The target was a protein from Eubacteriales containing a replicative helicase inhibitor G39P N-terminal domain. Its site brought together helices and a loop near the N terminus with a helical stretch near the C terminus.

Target sequence: MTKQEFATLVVAMQAMYGEDFIGTEKALDVWYALLHDLDYQILSKALQQYMLTNKFKPTVAELREIYAELVSPVITDWSEGWKKVSRAIGHYGMYQEKVAMESFDEVTREVVKRLGFQNICLSENIVADRARFAEIYQAIQRRKITEVNVGSALPNLREMVQNRLAELVQKGQNSIEQEKDKN

Starting design, a 63-residue minibinder: SKEMEEADAATDKIFDAIEEGDEKEQKRLEKEFEKKFKDNPILVKIAKNRIKRYRILVKFVNS

All structures and changes in binding described here were predicted by computation, and none was measured.

The first mutant of the binder had leucine in place of Phe15, serine in place of Glu19, tyrosine in place of Ile46 and glutamate in place of Leu57. Phe15 had packed against target Arg158, Val161 and Gln162, and binder Glu19 had paired with that arginine. Ile46 had rested on target Leu165, Leu168 and Val169, and Leu57 on target Leu28. Computed binding went down sharply, and the starting design remained the baseline. No reliable pose emerged, though disturbing several hydrophobic contacts and a salt bridge together was a plausible cause.

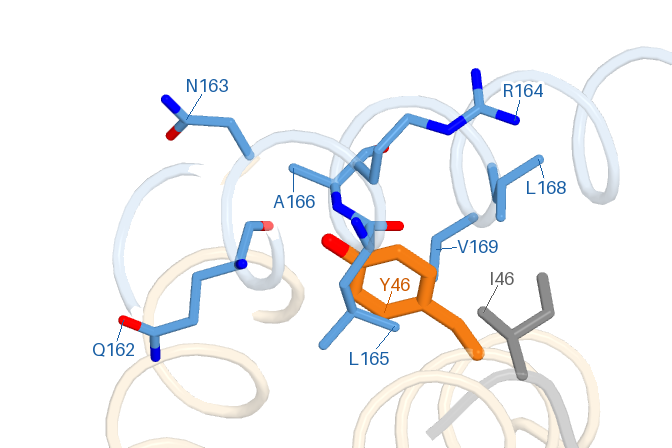
Tyrosine in place of Ile46, overlaid on the earlier pose near target Leu165, Leu168 and Val169, with the old side chain gray, the new one orange and target residues blue. Each close-up shows one of several predicted models, with close polar atoms joined by dashes; a bond that most other predictions lack is treated as absent in the text.

Next came tyrosine in place of Ala9, which had no lasting target contact, and valine in place of Leu57, the neighbour of target Leu28. Predicted binding was reduced. Val57 met target Leu157 instead, while binder Arg50 and Tyr54 lost their packing against target Val161 and Leu157, respectively. The shorter valine may have fitted less well, but its effect could not be separated from the tyrosine's.

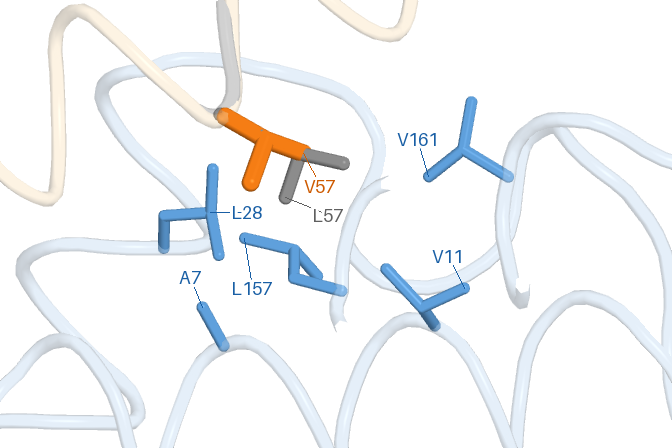
Valine in place of Leu57, among target Ala7, Val11, Leu28 and Leu157.

A single swap put arginine in place of Lys59, which had lain against target Glu25 in a salt bridge. Predicted binding was essentially unchanged, and the baseline stayed. Arginine kept the bridge, and binder Leu57 gained contact with target Leu157. Either positive side chain seemed to serve.

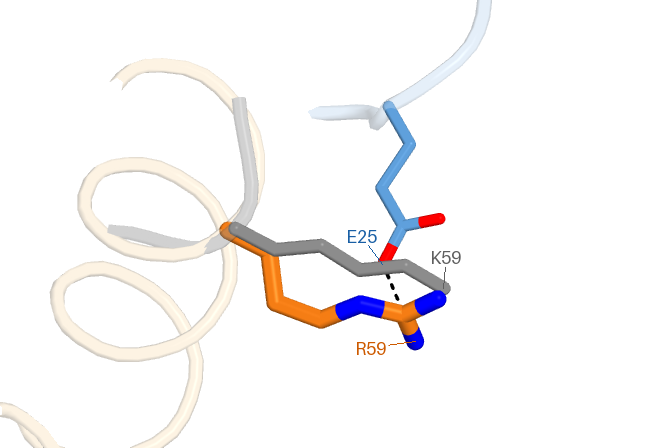
Arginine in place of Lys59, beside target Glu25.

Another mutant combined valine in place of Met4, tyrosine in place of both Asp8 and binder Glu19, and alanine in place of Phe60. On the target, Met4 had touched Ala166 and Val169, Asp8 had made a backbone hydrogen bond to Gln162, and the glutamate had paired with Arg158. Phe60 had nestled among target Lys3, Phe6, Leu28 and Tyr32. The set was predicted to destabilize the complex severely. The binder could not be placed with confidence, so an emptied aromatic pocket was only one possible explanation.

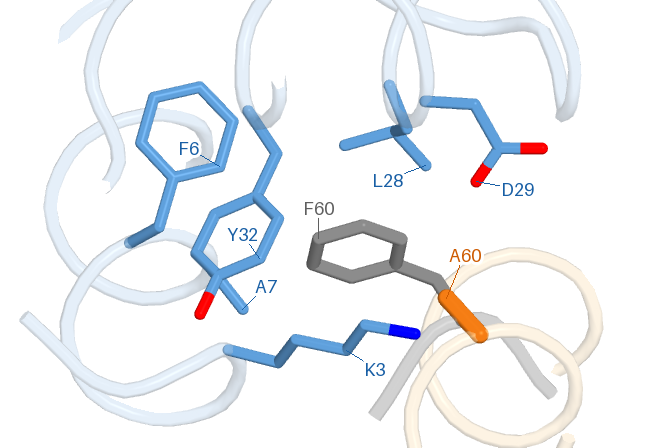
Alanine in place of Phe60, overlaid on the earlier pose among target Lys3, Phe6, Leu28 and Tyr32.

Valine in place of Leu57 was then paired with tyrosine in place of Phe60. Both original residues had touched target Leu28, Phe60 from within its pocket. Computed binding fell steeply, and the pose was uncertain. Shortening one side chain while adding a hydroxyl to the other may have spoiled a shared hydrophobic patch.

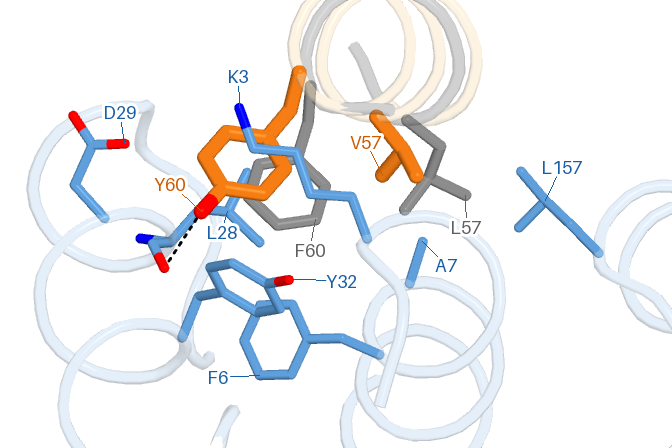
Tyrosine in place of Phe60 and valine in place of Leu57, with target Phe6, Leu28, Tyr32 and Leu157.

The next mutant carried lysine in place of Asp12, which had only grazed target Arg158 and Gln162, and serine in place of Arg53, a salt-bridge partner of target Glu19. Computed binding held about level, and neither swap was kept. Lys12 made a backbone hydrogen bond to target Arg158, and binder Leu57 reached target Leu157. Ser53 scarcely met target Glu19, which also lost its hydrogen bond from binder Asn49. Gains and losses may have cancelled.

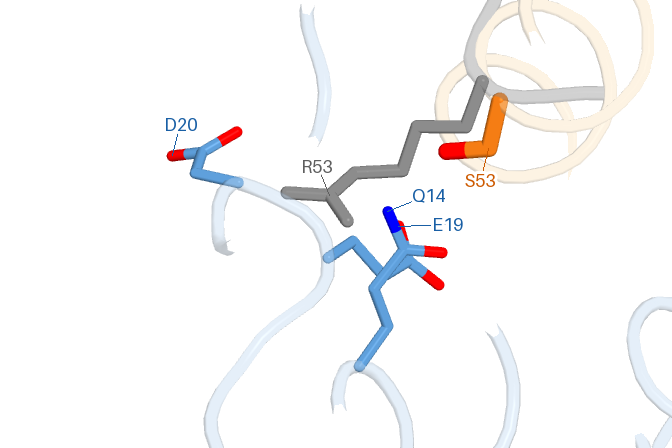
Serine in place of Arg53, near target Gln14, Glu19 and Asp20.

Aspartate in place of Glu3 came with asparagine in place of Asp16, serine in place of Asn49 and aspartate in place of Arg53. Glu3 had made no regular contact, Asp16 had paired with target Arg158, and Asn49 and Arg53 had both engaged target Glu19. These swaps reduced predicted binding. Asn16 held target Arg158 by a hydrogen bond, Ser49 hardly reached target Glu19, and Asp53 brought a negative charge close to it. Lost salt bridges and added repulsion probably outweighed a new hydrogen bond from binder Thr11 to target Gln162.

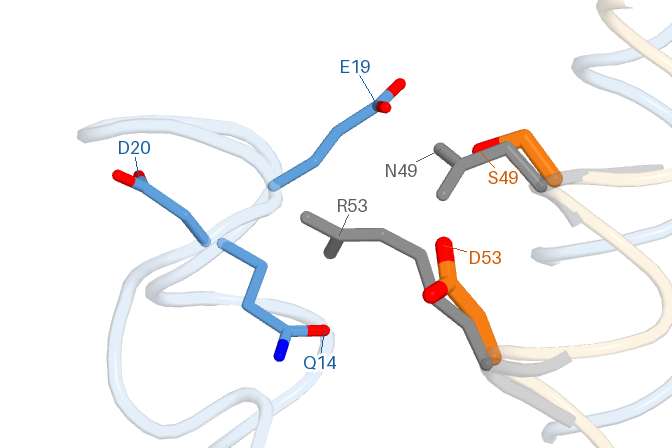
Aspartate in place of Arg53 and serine in place of Asn49, near target Gln14, Glu19 and Asp20.

A further mutant had asparagine in place of Asp12, lysine in place of Arg53, arginine in place of Tyr54 and tyrosine in place of Phe60. Asp12 had been marginal, Arg53 had paired with target Glu19, Tyr54 had leaned on target Leu157 and Arg158, and Phe60 had filled its pocket. Computed binding went down. In a shifted pose, Asn12 had no steady partner, Lys53 paired with target Asp20, Arg54 brushed target Val11, and Tyr60 exchanged target Tyr32 for Asp29. Binder Phe15 and Asp16 both let go of target Arg158, which may have contributed.

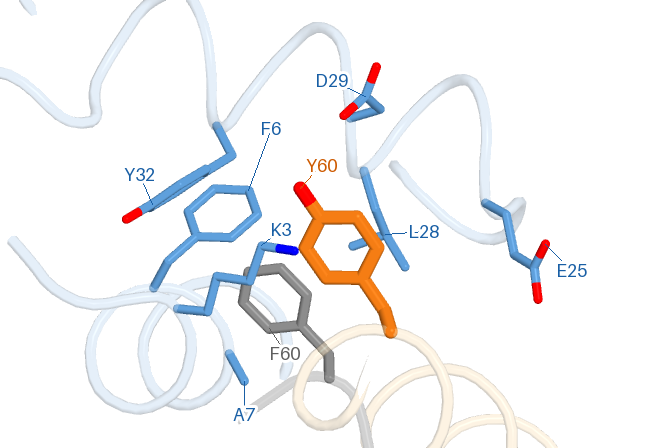
Tyrosine in place of Phe60, among target Lys3, Phe6, Leu28, Asp29 and Tyr32.

Glutamate in place of Arg50 was tried with arginine in place of Lys59. Arg50 had hydrogen-bonded to the backbone of target Val161 and Arg164 and lain against Val161 and Leu165, while Lys59 had paired with target Glu25. Predicted binding improved, and this mutant became the baseline. Glu50 hydrogen-bonded to the backbone of target Asn163, and Arg59 kept the salt bridge. Binder Asp8, Ile56 and Leu57 gained contacts with target Leu165, Thr24 and Leu157, respectively. Since Arg59 alone had changed little, Glu50 was the likelier source of the gain, perhaps because an acid suited the surroundings of target Arg164 better than another arginine.

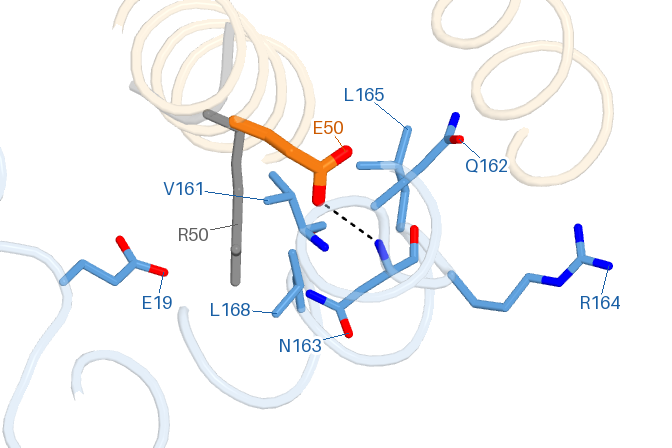
Glutamate in place of Arg50, with target Val161, Asn163, Arg164 and Leu165.

That baseline received asparagine in place of Asp8, glutamate in place of Asp16, methionine in place of Ile42 and histidine in place of Tyr54. Their target partners had been Arg164 and Leu165 for Asp8, Arg158 for Asp16, Val169 for Ile42, and Arg158 and Val161 for Tyr54. The combination was predicted to destabilize the complex. The binder moved, leaving Asn8 just within reach of target Ala166, the other new residues without steady contacts, and Glu50 near the like charge of target Glu19. The cost seemed to be spread across the interface.

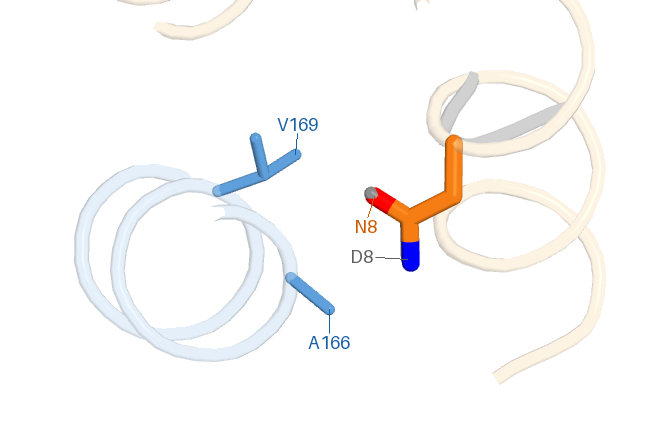
Asparagine in place of Asp8, with the old binder overlaid on the new pose near target Ala166 and Val169.

Next were lysine in place of Met4, which had rested on target Ala166, and glutamate in place of Arg59, the partner of target Glu25. Predicted binding was greatly reduced. Lys4 found no lasting contact, Glu59 faced the like charge of target Glu25, and binder Asp8 and Asp12 lost contacts with target Leu165 and Arg158. Repulsion, lost hydrophobic packing or both could have been responsible.

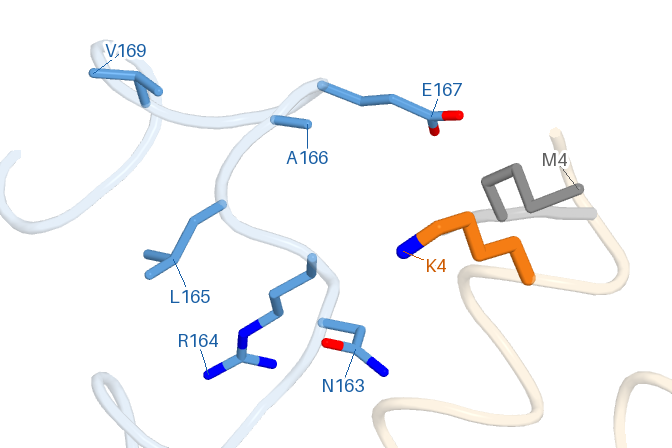
Lysine in place of Met4, near target Leu165, Ala166 and Val169.

Another mutant carried serine in place of Ala7, histidine in place of Glu50, glutamine in place of Phe60 and asparagine in place of Val61. Binder Ala7 had skimmed target Leu165, Glu50 had bonded to the backbone of target Asn163, Phe60 had occupied its pocket, and Val61 had touched target Gln4. Computed binding dropped far below the baseline. With no dependable pose, contacts could not explain the drop, although polar amides would be poor substitutes for the nonpolar pair near the binder's C terminus.

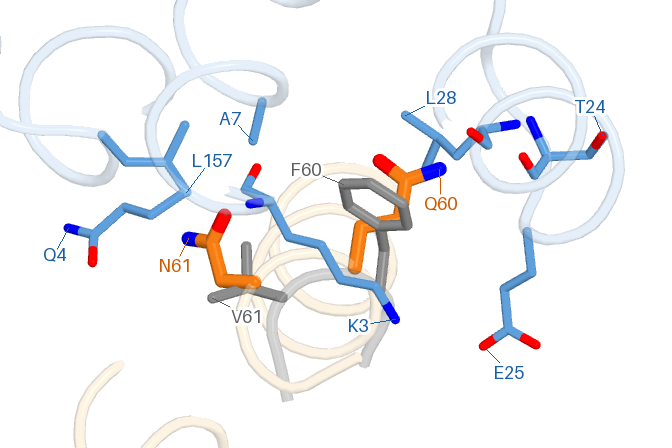
Glutamine in place of Phe60 and asparagine in place of Val61, overlaid on the earlier pose near target Lys3, Gln4, Ala7 and Leu28.

Glycine in place of Tyr54 was tested alone. The ring had lain against target Arg158 and Val161. This swap was predicted to destabilize the complex strongly. Gly54 made no steady contact, and binder Asp8 and Asp12 again lost contacts with target Leu165 and Arg158. Removing the ring probably left a gap, and glycine may also have loosened the helix.

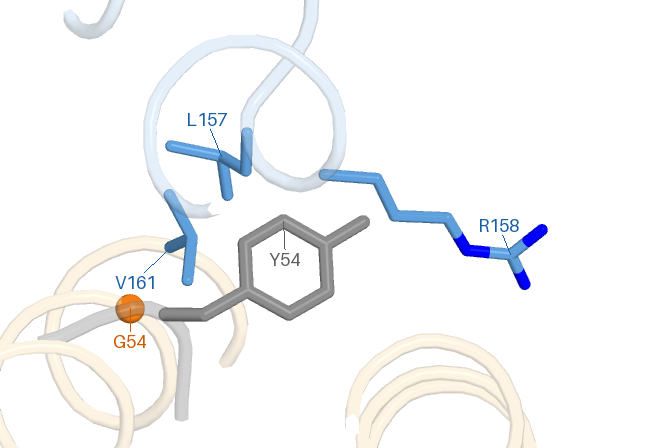
Glycine in place of Tyr54, beside target Leu157, Arg158 and Val161.

Serine in place of Arg53 then returned on its own. In this baseline, the arginine had hydrogen-bonded to target Gln14 and paired with target Glu19. Computed binding went up, and the swap was carried forward. Ser53 hydrogen-bonded to target Arg164, and binder Glu50 gained a salt bridge with that arginine despite nearing target Glu19. Binder Asp8 and Ile42 lost contacts with target Leu165 and Val169. The small serine may have made room for target Arg164 to meet Glu50, a pairing unavailable in the earlier Ser53 mutant, which still had Arg50.

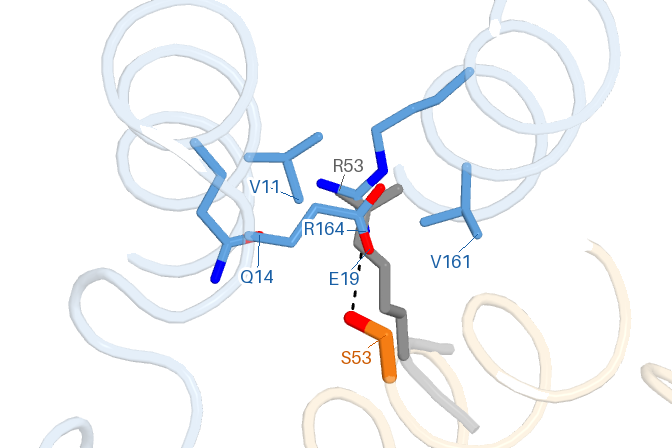
Serine in place of Arg53, with target Gln14, Glu19 and Arg164.

The following mutant had valine in place of Asp8, isoleucine in place of Thr11, leucine in place of Asp12 and glutamate in place of Ile42. Asp8 had by then lacked a steady partner, and Thr11 had touched target Leu165. Asp12 had made polar contacts with target Arg158 and Gln162, including a salt bridge, and Ile42 had rested on target Gly172 and Ile176. The swaps were predicted to stabilize the complex and entered the baseline. Val8, Ile11 and Leu12 packed against target Val169, Leu165 and Gln162, respectively, with Leu12 keeping a backbone hydrogen bond to Arg158. Glu42 had no steady contact. A more hydrophobic face on the first helix plausibly matched the target better, though no swap was isolated.

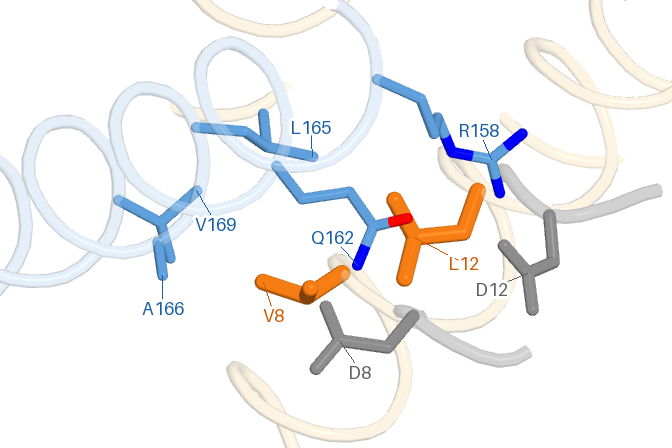
Leucine in place of Asp12 and valine in place of Asp8, along target Arg158, Gln162, Leu165 and Val169.

That mutant was the best overall, with predicted binding greatly improved over the start. It differed from the starting binder by Val8, Ile11, Leu12, Glu42, Glu50, Ser53 and Arg59.

Final sequence: SKEMEEAVAAILKIFDAIEEGDEKEQKRLEKEFEKKFKDNPELVKIAKNEIKSYRILVRFVNS

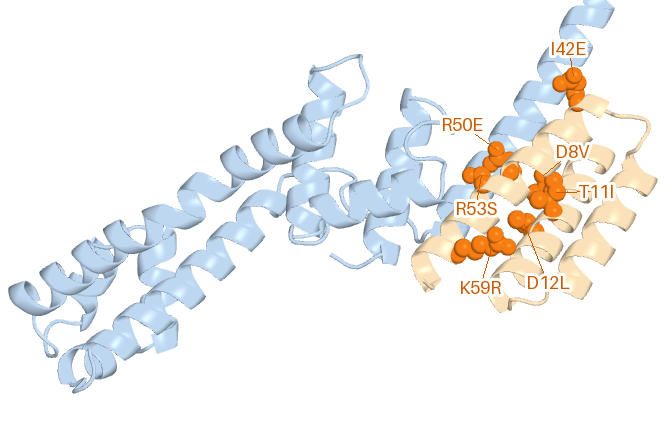
The whole final complex, with the target pale blue, the binder pale orange and side chains that differ from the start as orange spheres.

Overall, the predictions favored a hydrophobic binder face along target Val161, Leu165, Leu168 and Val169, supplied by binder Met4, Val8, Ile11, Phe15, Leu43, Ile46 and Tyr54, with Leu12 alongside. Of these, only Tyr54 was probed by a single swap. At the target's N-terminal helices they favored binder Leu57 against target Leu28 and binder Phe60 in the pocket lined by Phe6 and Tyr32. Every mutant altering either fared worse, though always with other swaps present.

Around this packing, the predictions favored complementary charges: acids at binder positions 16 and 19 for target Arg158, glutamate at 50 with a small serine at 53 for target Arg164, and lysine or arginine at 59 for target Glu25. They argued against glycine at binder position 54 and, on the evidence of combined swaps, against acids at 53 or 59 and smaller or more polar side chains at 57 and 60.